The surface this binder covers is mostly helical and rich in arginine, with a few acidic side chains and a patch of aromatic and small residues among the positive charges. It belongs to a carboxymuconolactone decarboxylase family protein from unclassified Planctomycetota. All structures and binding effects here are computed, not measured.

Target sequence: MERELIELTVFAVLGRWDDLAALRGRPGVRPDRRWREALLQTHLFAGFPRIVEAFGVLGRAGGLGQPDPDETLAEPDLPERGRALFDRIYGSRADRVRAELQGHHADFAAWVEGHAYGRVLTRPGLPAAQRELLAVAALTALGQDRQLASHARGAVACGADPEEVHGVVEAVAPHVDPHDLERARKVVARFAPLDGRQQP

Starting design, an 84-residue minibinder: RRYEDFDEDDLYIAFMMFLFFDEEDLRRWTIERLEDIADLFEALLEASAEGSGGFLSPEYREEFQEEYEYVLELLEEAREAERQ

Here is the predicted structure of the unmutated complex.
């Protein structure tokens, strides 16, 4: 099941449409809330045009099932929860990370915290740790080392075991070239270390 | 440098480690991890001093140097503790 969401994420962000359609067509695949939440967040990593196409491919290949009654949020914009999630992921360094983003552009920093965290990653239906593990899958596939570092650390901060982070990278391995995979392994070793923050 | 040349991706990862890890994180690290980050930080400082590294803006340079020196201090402390 978790592998299915990893493959969904990877094929969507890479634009691997035949693989995405084949995934949907596998015997026993029954898209549920977690499937839809996993797909929904992929636009954060691959952009709107790529993920519009992913929705189309899946729609033609069998659809995404029916939404749950509360899946369309009454309050889709939750800036306080977004701030809290951002603070949890970055810890005492959260303001340093905000300053770095603001140094790029103030509106972009606001969109990262407000949209990515306040609207998307705080959604119910998929736990924060699992959302971060799927972000690790997407960013490994895309070769995005800077963002991978952030979400590898974020997965652990949200409650994933470091072994789960490394396991996700290995699950993506068949879909990325060996050089990108080697870099991803170095990144997660540094940002989700197996011997890391578990000391008493 | 201890073993291999670091490429620009490694230097950027050094900058990311500076951004994300605080002193509490560093105090919990193994000697091996402290050696890794020390090597990376040294390489980034050297690249910055040559004027070719754009990763350390002026507002971070002093703070980064201080954090590098703290890493070296922690490394020495950890090595001393292991010898006892």
């Amino acid at each position: 099941m978790e592998r299915e969401l990893i493959e969904l994420t990877v094929f969507a962000v890479l634009g691997r449409w035949d693989d995405l359609a084949a995934l949907r067509g596998r015997p026993g695949v029954r898209p549920d809330r977690r499937w839809r939440e996993a797909l929904l967040q992929t636009h954060l990593f691959a952009g709107f045009p790529r993920i519009v196409e992913a929705f189309g491919v899946l729609g033609r290949a069998g659809g995404l099932g029916q939404p749950d009654p509360d899946e369309t949020l009454a309050e889709p914009d939750l800036p306080e929860r977004g701030r809290a999630l951002f603070d949890r992921i970055y810890g005492s360094r959260a303001d340093r990370v905000r300053a770095e983003l603001q140094g790029h552009h103030a509106d972009f920093a606001a969109w990262v915290e407000g949209h990515a965290y306040g609207r998307v990653l705080t959604r119910p239906g998929l736990p924060a740790a699992q959302r971060e593990l799927l972000a690790v899958a997407a960013l490994t596939a895309l070769g995005q080392d800077r963002q991978l570092a952030s979400h590898a650390r974020g997965a652990v901060a949200c409650g994933a075991d470091p072994e789960e982070v490394h396991g996700v990278v290995e699950a993506v391995a068949p879909h990325v070239d060996p050089h990108d995979l080697e870099r991803a392994r170095k990144v997660v070793a540094r940002f989700a270390p197996l011997d890391g923050r578990q000391q008493p | 440098r201890r073993y291999e040349d670091f490429d620009e991706d490694d230097l950027y990862i050094a900058f990311m480690m500076f951004l994300f890890f605080d002193e509490e994180d560093l105090r919990r690290w193994t000697i091996e991890r402290l050696e890794d980050i020390a090597d990376l930080f040294e390489a980034l400082l050297e690249a910055s001093a040559e004027g070719s590294g754009g990763f350390l803006s002026p507002e971070y340079r002093e703070e980064f140097q201080e954090e590098y020196e703290y890493v070296l201090e922690l490394l020495e402390e950890a090595r001393e503790a292991e010898r006892q």

The binder lays its first helix across target Arg96, Arg146, Val187 and Phe191, while its other helices bring carboxylates to the surrounding arginines. Each round makes two substitutions in the working design, the best sequence so far.

## Round 1: L19T and R33K

Binder Leu19 rests against target Arg96, while binder Arg33 hydrogen-bonds to the backbone of target Arg190 and touches Pro193. With L19T and R33K, interaction with the target is predicted to be strongly disfavoured. No reliable bound arrangement emerges, so contacts cannot explain the loss.

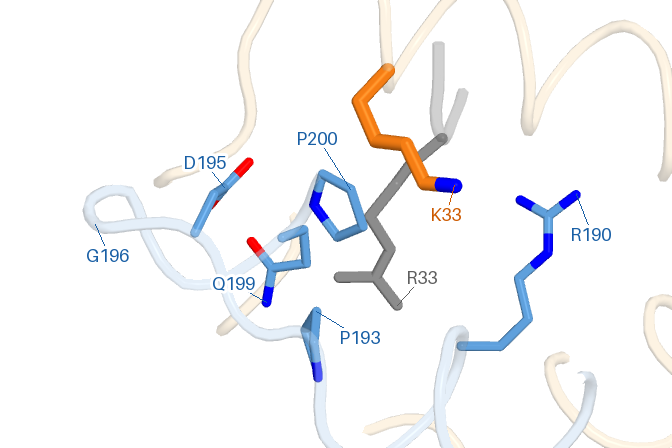
R33K near target Arg190 and Pro193, with the old side chain gray, the new one orange and target residues blue. In every panel, a dashed line is a polar contact in that particular model; the text counts only contacts that most of the models share.

## Round 2: F20P and E23A

Binder Phe20 ends the first helix among target Tyr90, Val97, Ala149, Ser150, Arg153 and Phe191; binder Glu23 grazes target Arg93. Grafting F20P and E23A onto the working design greatly loosens its modelled grip. The variant cannot be placed with confidence. Proline lacks an amide hydrogen and may distort the end of the helix.

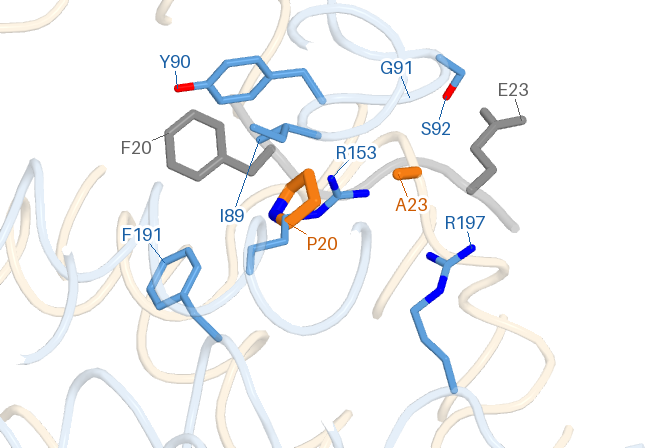
F20P and E23A, overlaid on the earlier design's pose, near target Tyr90, Ser92, Arg153 and Phe191.

## Round 3: D9F and F21Y

Binder Asp9 forms a salt bridge with target Arg183 but lies near the like-charged Asp145. In a binder loop, Phe21 touches target Phe191 and makes a backbone hydrogen bond to Arg93. With D9F and F21Y, computed affinity improves, and both are carried forward.

Phe9 lies against target Asp145, Arg183, Lys186 and Val187, while Tyr21 adds packing against target Arg190 and a hydrogen bond to its backbone. Trading charge repulsion for broad packing plausibly helps, though either substitution could be responsible.

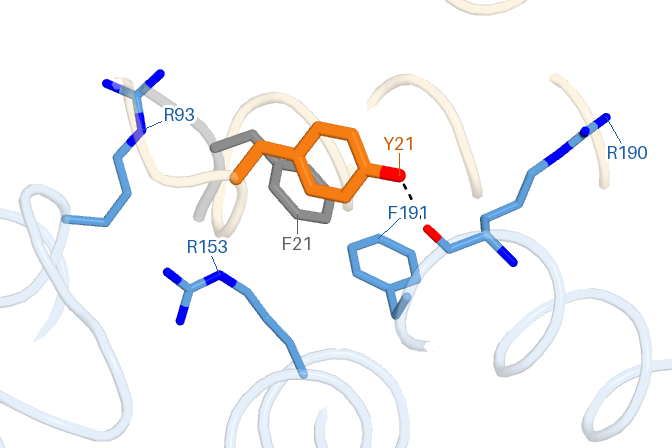
F21Y beside target Arg93, Arg190 and Phe191.

## Round 4: L19H and E23T

Binder Leu19 now leans on target Arg146, and binder Glu23 makes a backbone hydrogen bond to target Ser92. The L19H, E23T mutant is expected to bind less avidly than the working design. His19 gains a hydrogen bond to target Glu100, and Thr23 a further one to Ser92, but binder Phe20 loses its backbone bond to target Arg153. The new bonds may not repay the cost of stripping water from polar groups.

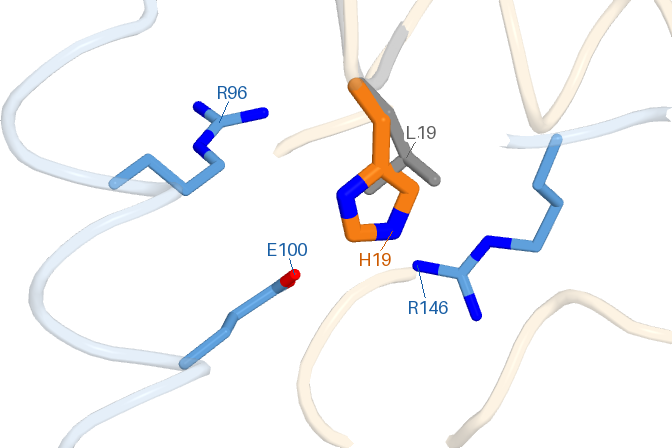
L19H among target Arg96, Glu100 and Arg146.

## Round 5: M17Y and R28Y

Binder Met17 lies against target Arg190 and Phe191, and binder Arg28 sits near the like charge of target Arg197. Under M17Y and R28Y, the predicted interaction is disfavoured. Tyr17 keeps the same partners and Tyr28 only brushes Arg197, while binder Tyr21 loses its hold on Arg190. The bulkier ring at 17 may crowd this neighbour.

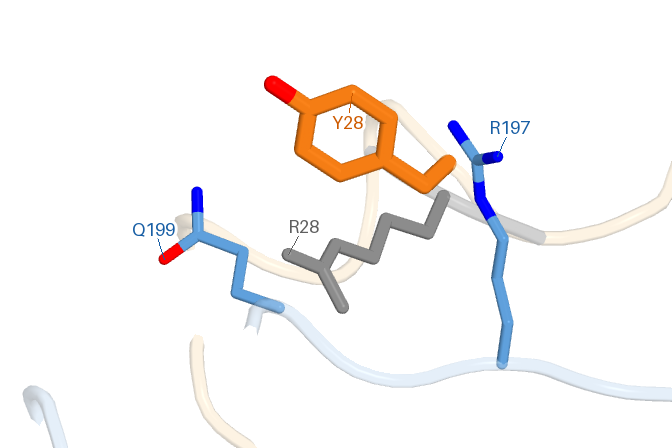
R28Y near target Arg197 and Gln199.

## Round 6: F9D and L19I

Binder Phe9 covers target Asp145, Arg183, Lys186 and Val187, and binder Leu19 meets target Arg146. Introducing F9D and L19I sharply loosens the predicted grip. Asp9 retains only Arg183, and Ile19 makes merely glancing contacts. Lost packing at either site could account for the decline.

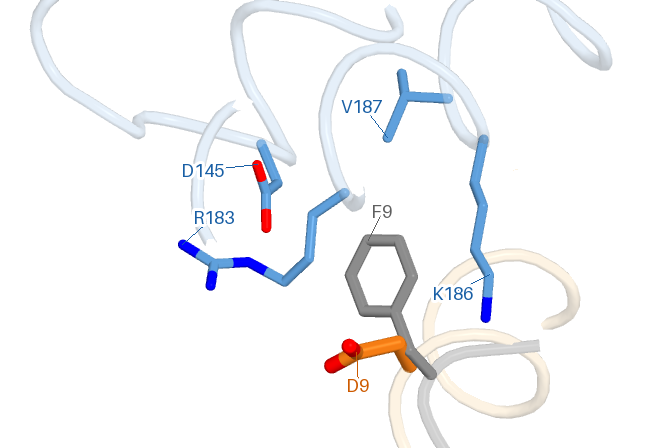
F9D beside target Asp145, Arg183, Lys186 and Val187.

## Round 7: Y12G and Y21V

Binder Tyr12 hardly reaches target Arg146, whereas binder Tyr21 engages target Arg93, Arg190 and Phe191. In silico, the affinity of the Y12G, Y21V variant improves, and it becomes the working design.

Gly12 remains marginal and Val21 keeps only the backbone bond to Arg93. However, binder Ile13, Phe15 and Leu19 settle against target Phe191, Glu100 and Arg96, respectively, as salt bridges to target Lys186 disappear. Removing bulk may let the first helix seat better.

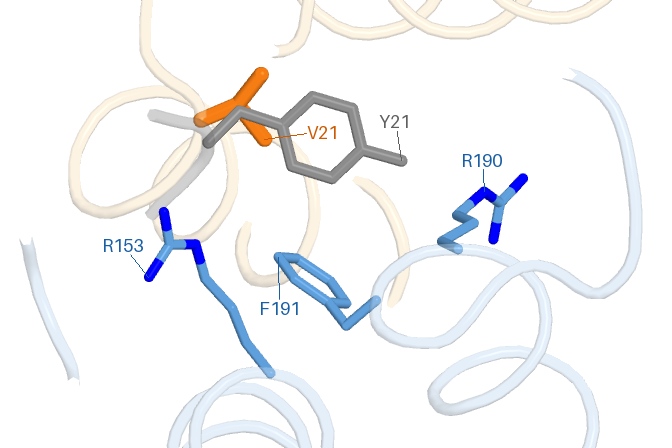
Y21V near target Arg153, Arg190 and Phe191.

## Round 8: D25E and E67D

Asp25, in the binder's second helix, pairs with target Arg153; Glu67, in its fourth, pairs with target Arg93 and Arg96. The D25E, E67D mutant is predicted to bind more avidly, and both substitutions are kept.

The same salt bridges persist, while binder Tyr60 gains packing against target Glu100 and binder Met16 leaves target Ala149. The altered side-chain lengths may position the charges better, but the contacts offer no clear explanation.

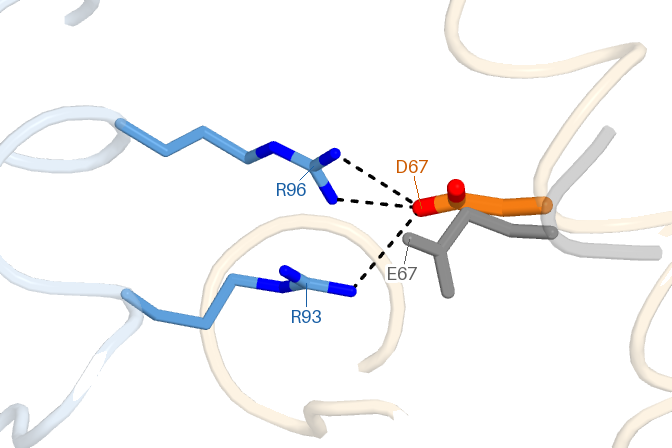
E67D beside target Arg93 and Arg96.

## Round 9: F18M and F55L

Binder Phe18 meets target Arg96 through both packing and a backbone hydrogen bond; Phe55, in a binder loop, rests on target Arg146. With F18M and F55L, the modelled interaction is heavily disfavoured. Met18 keeps only the hydrogen bond, and Leu55 has no lasting contact. Flat aromatic rings probably suit these arginines better than aliphatic chains do.

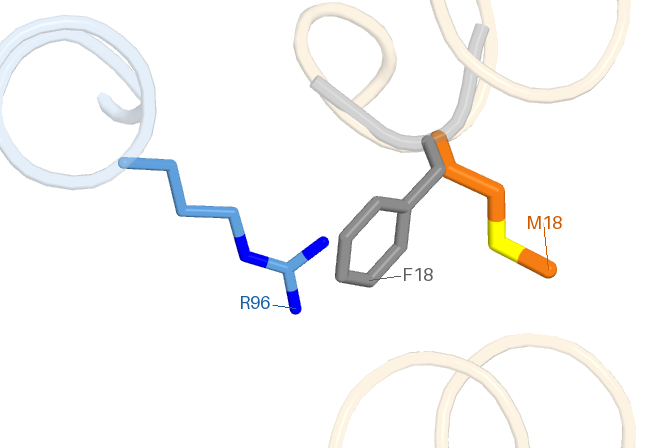
F18M beside target Arg96.

## Round 10: G12A and F20W

Binder Gly12 skims target Arg146, while binder Phe20 occupies the patch around target Tyr90, Val97 and Phe191. Grafting on G12A and F20W markedly weakens the computed grip. Ala12 now presses against Arg146, and Trp20 keeps most of the patch but loses Val97. Added bulk at either position may disturb the seating of the helix.

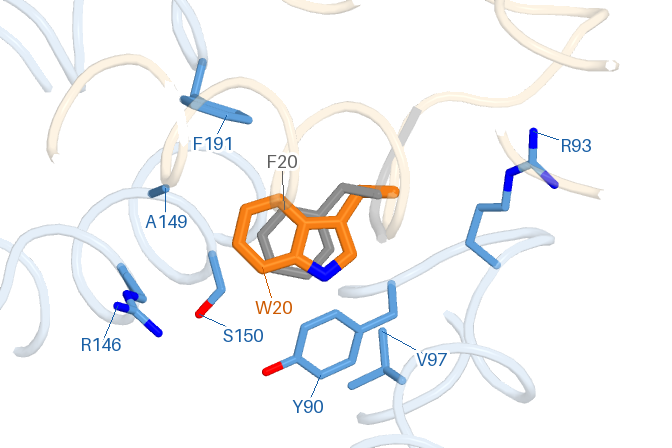
F20W among target Tyr90, Val97, Ala149, Ser150 and Phe191.

## Round 11: G12D and L19N

Binder Gly12 lies at the fringe of target Arg146, and binder Leu19 now spans target Arg96 and Glu100. With G12D and L19N, predicted affinity declines steeply. Asp12 finds no stable partner despite the nearby arginine, Asn19 only grazes target Arg93 and Arg96, and binder Ile13 comes off target Phe191. Polar groups here seem to undo packing along the helix.

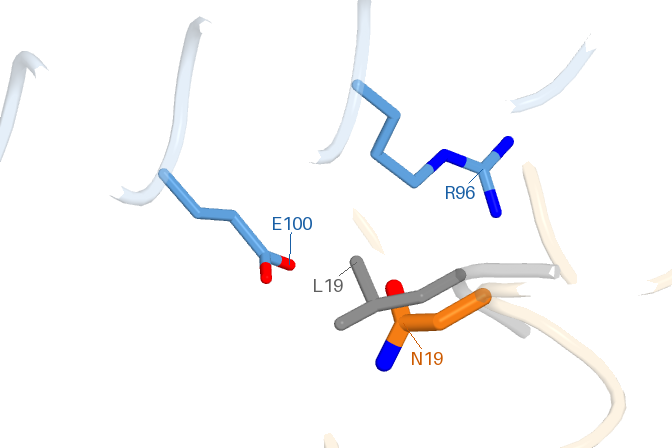
L19N near target Arg96 and Glu100.

## Round 12: M16H and F18M

Binder Met16 touches target Arg146 and Phe191, and binder Phe18 lies along target Arg96. The M16H, F18M mutant is expected to bind far less avidly than the working design. With no trustworthy model of the complex, the cause is uncertain. F18M also features in the large loss of round 9, which casts suspicion on it without clearing the histidine.

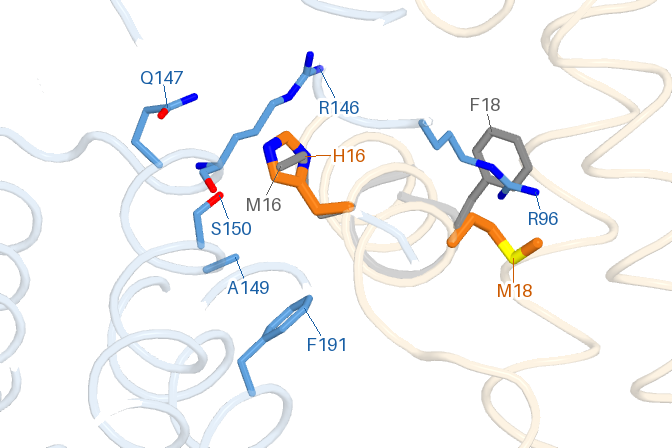
M16H and F18M near target Arg96, Arg146 and Phe191.

## Round 13: R28N and R33K

Binder Arg28 now rests on target Gln198, while binder Arg33 reaches target Pro193 and the backbone of Arg190. Under R28N and R33K, interaction is predicted to be disfavoured. Both new side chains make only faint contacts, and the hydrogen bond to Arg190 is gone. Lysine preserves the charge, so arginine's reach and hydrogen-bonding geometry may be what count at 33.

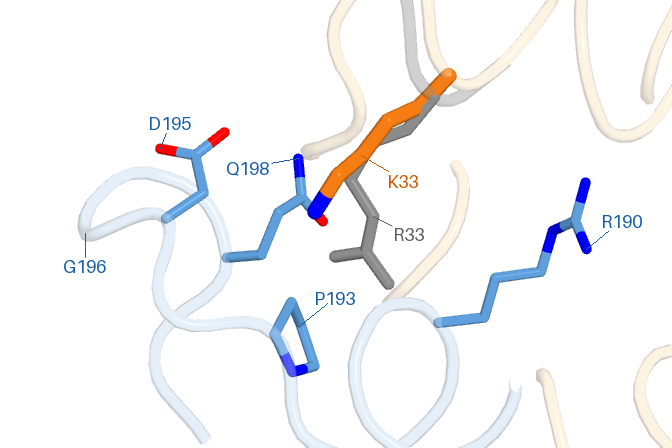
R33K near target Arg190, Pro193 and Asp195.

## Round 14: F9L and R33Y

Binder Phe9 contacts target Asp145, Arg183, Lys186 and Val187, and binder Arg33 holds the backbone of target Arg190. Adding F9L and R33Y greatly slackens the modelled grip. Leu9 falls short of Val187. Tyr33 hydrogen-bonds to target Arg190 and Arg197 but gives up the backbone bond and the contact with target Pro193. The new bonds apparently cannot make up for what is lost.

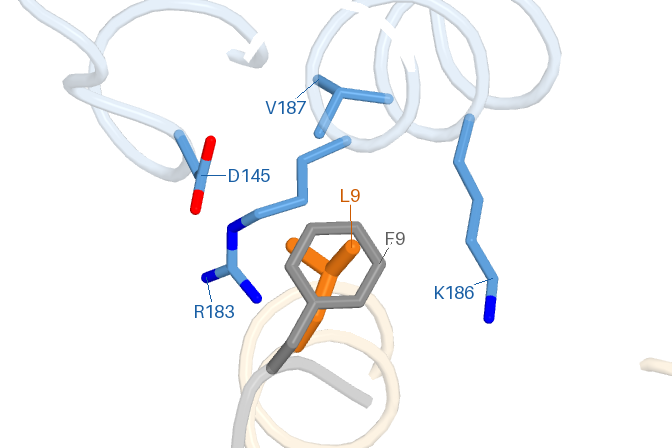
F9L beside target Asp145, Arg183, Lys186 and Val187.

## Round 15: F20S and Y60N

Binder Phe20 covers the patch around target Tyr90 and makes a backbone hydrogen bond to Arg153; binder Tyr60 both touches and hydrogen-bonds to target Glu100. With F20S and Y60N, computed affinity is about on par with the working design, which is retained.

Ser20 keeps its backbone bond and contact with Arg153, Asn60 scarcely reaches Glu100, and binder Met16 regains target Ala149. The contacts do not explain why so much packing can go at so little cost.

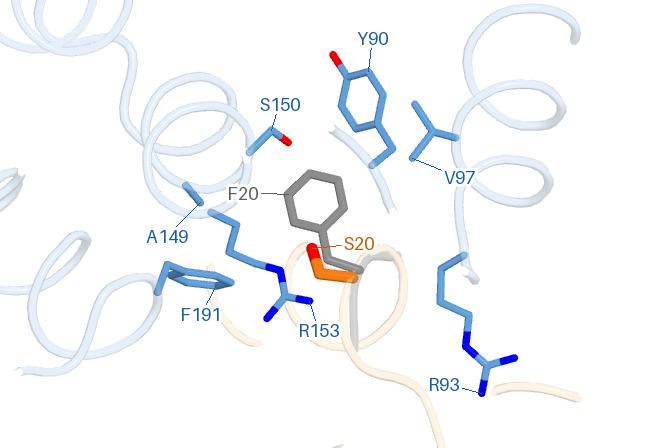
F20S among target Tyr90, Val97, Ala149, Arg153 and Phe191.

## The resulting design

The best design overall comes from round 8 and differs from the start by D9F, Y12G, F21V, D25E and E67D. It is predicted to bind far better than the starting design, and its interface is modelled with confidence.

Final sequence: RRYEDFDEFDLGIAFMMFLFVDEEELRRWTIERLEDIADLFEALLEASAEGSGGFLSPEYREEFQEDYEYVLELLEEAREAERQ

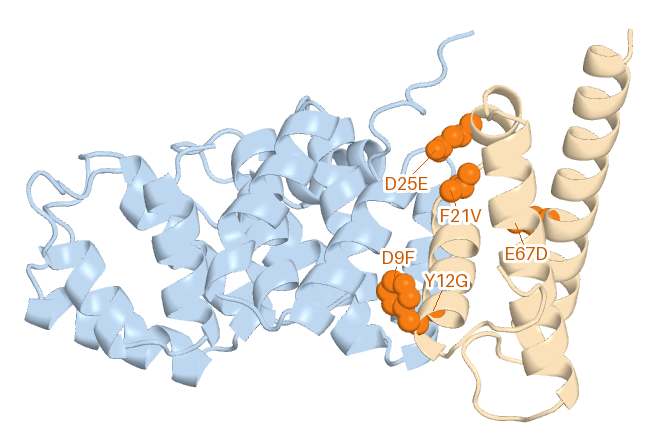
The final complex, with the target pale blue, the binder pale orange and the side chains that differ from the start as orange spheres.

Because every substitution comes with a partner, preferences at single positions remain inferences. The predictions favour a largely nonpolar first helix laid across the target's arginines and Phe191. On the binder, that means phenylalanine at 9 and 18, leucine at 19 and methionine at 16 and 17, supported by Ile13, Phe15 and the loop residue Phe55. Glycine at 12 with valine at 21 fares better than tyrosine at both. Position 20 touches much of the target, yet serine appears tolerable there, whereas variants carrying proline or tryptophan fare badly.

Around this helix, the predictions favour carboxylates facing arginines: binder Glu25 for target Arg153, and binder Asp67 for target Arg93 and Arg96. They also favour keeping binder Arg28 and Arg33, the latter bonded to the target backbone. They discourage polar or beta-branched residues at binder position 19, aspartate at 9, added bulk at 12 and 17, and giving up the rings at 18 and 55 together.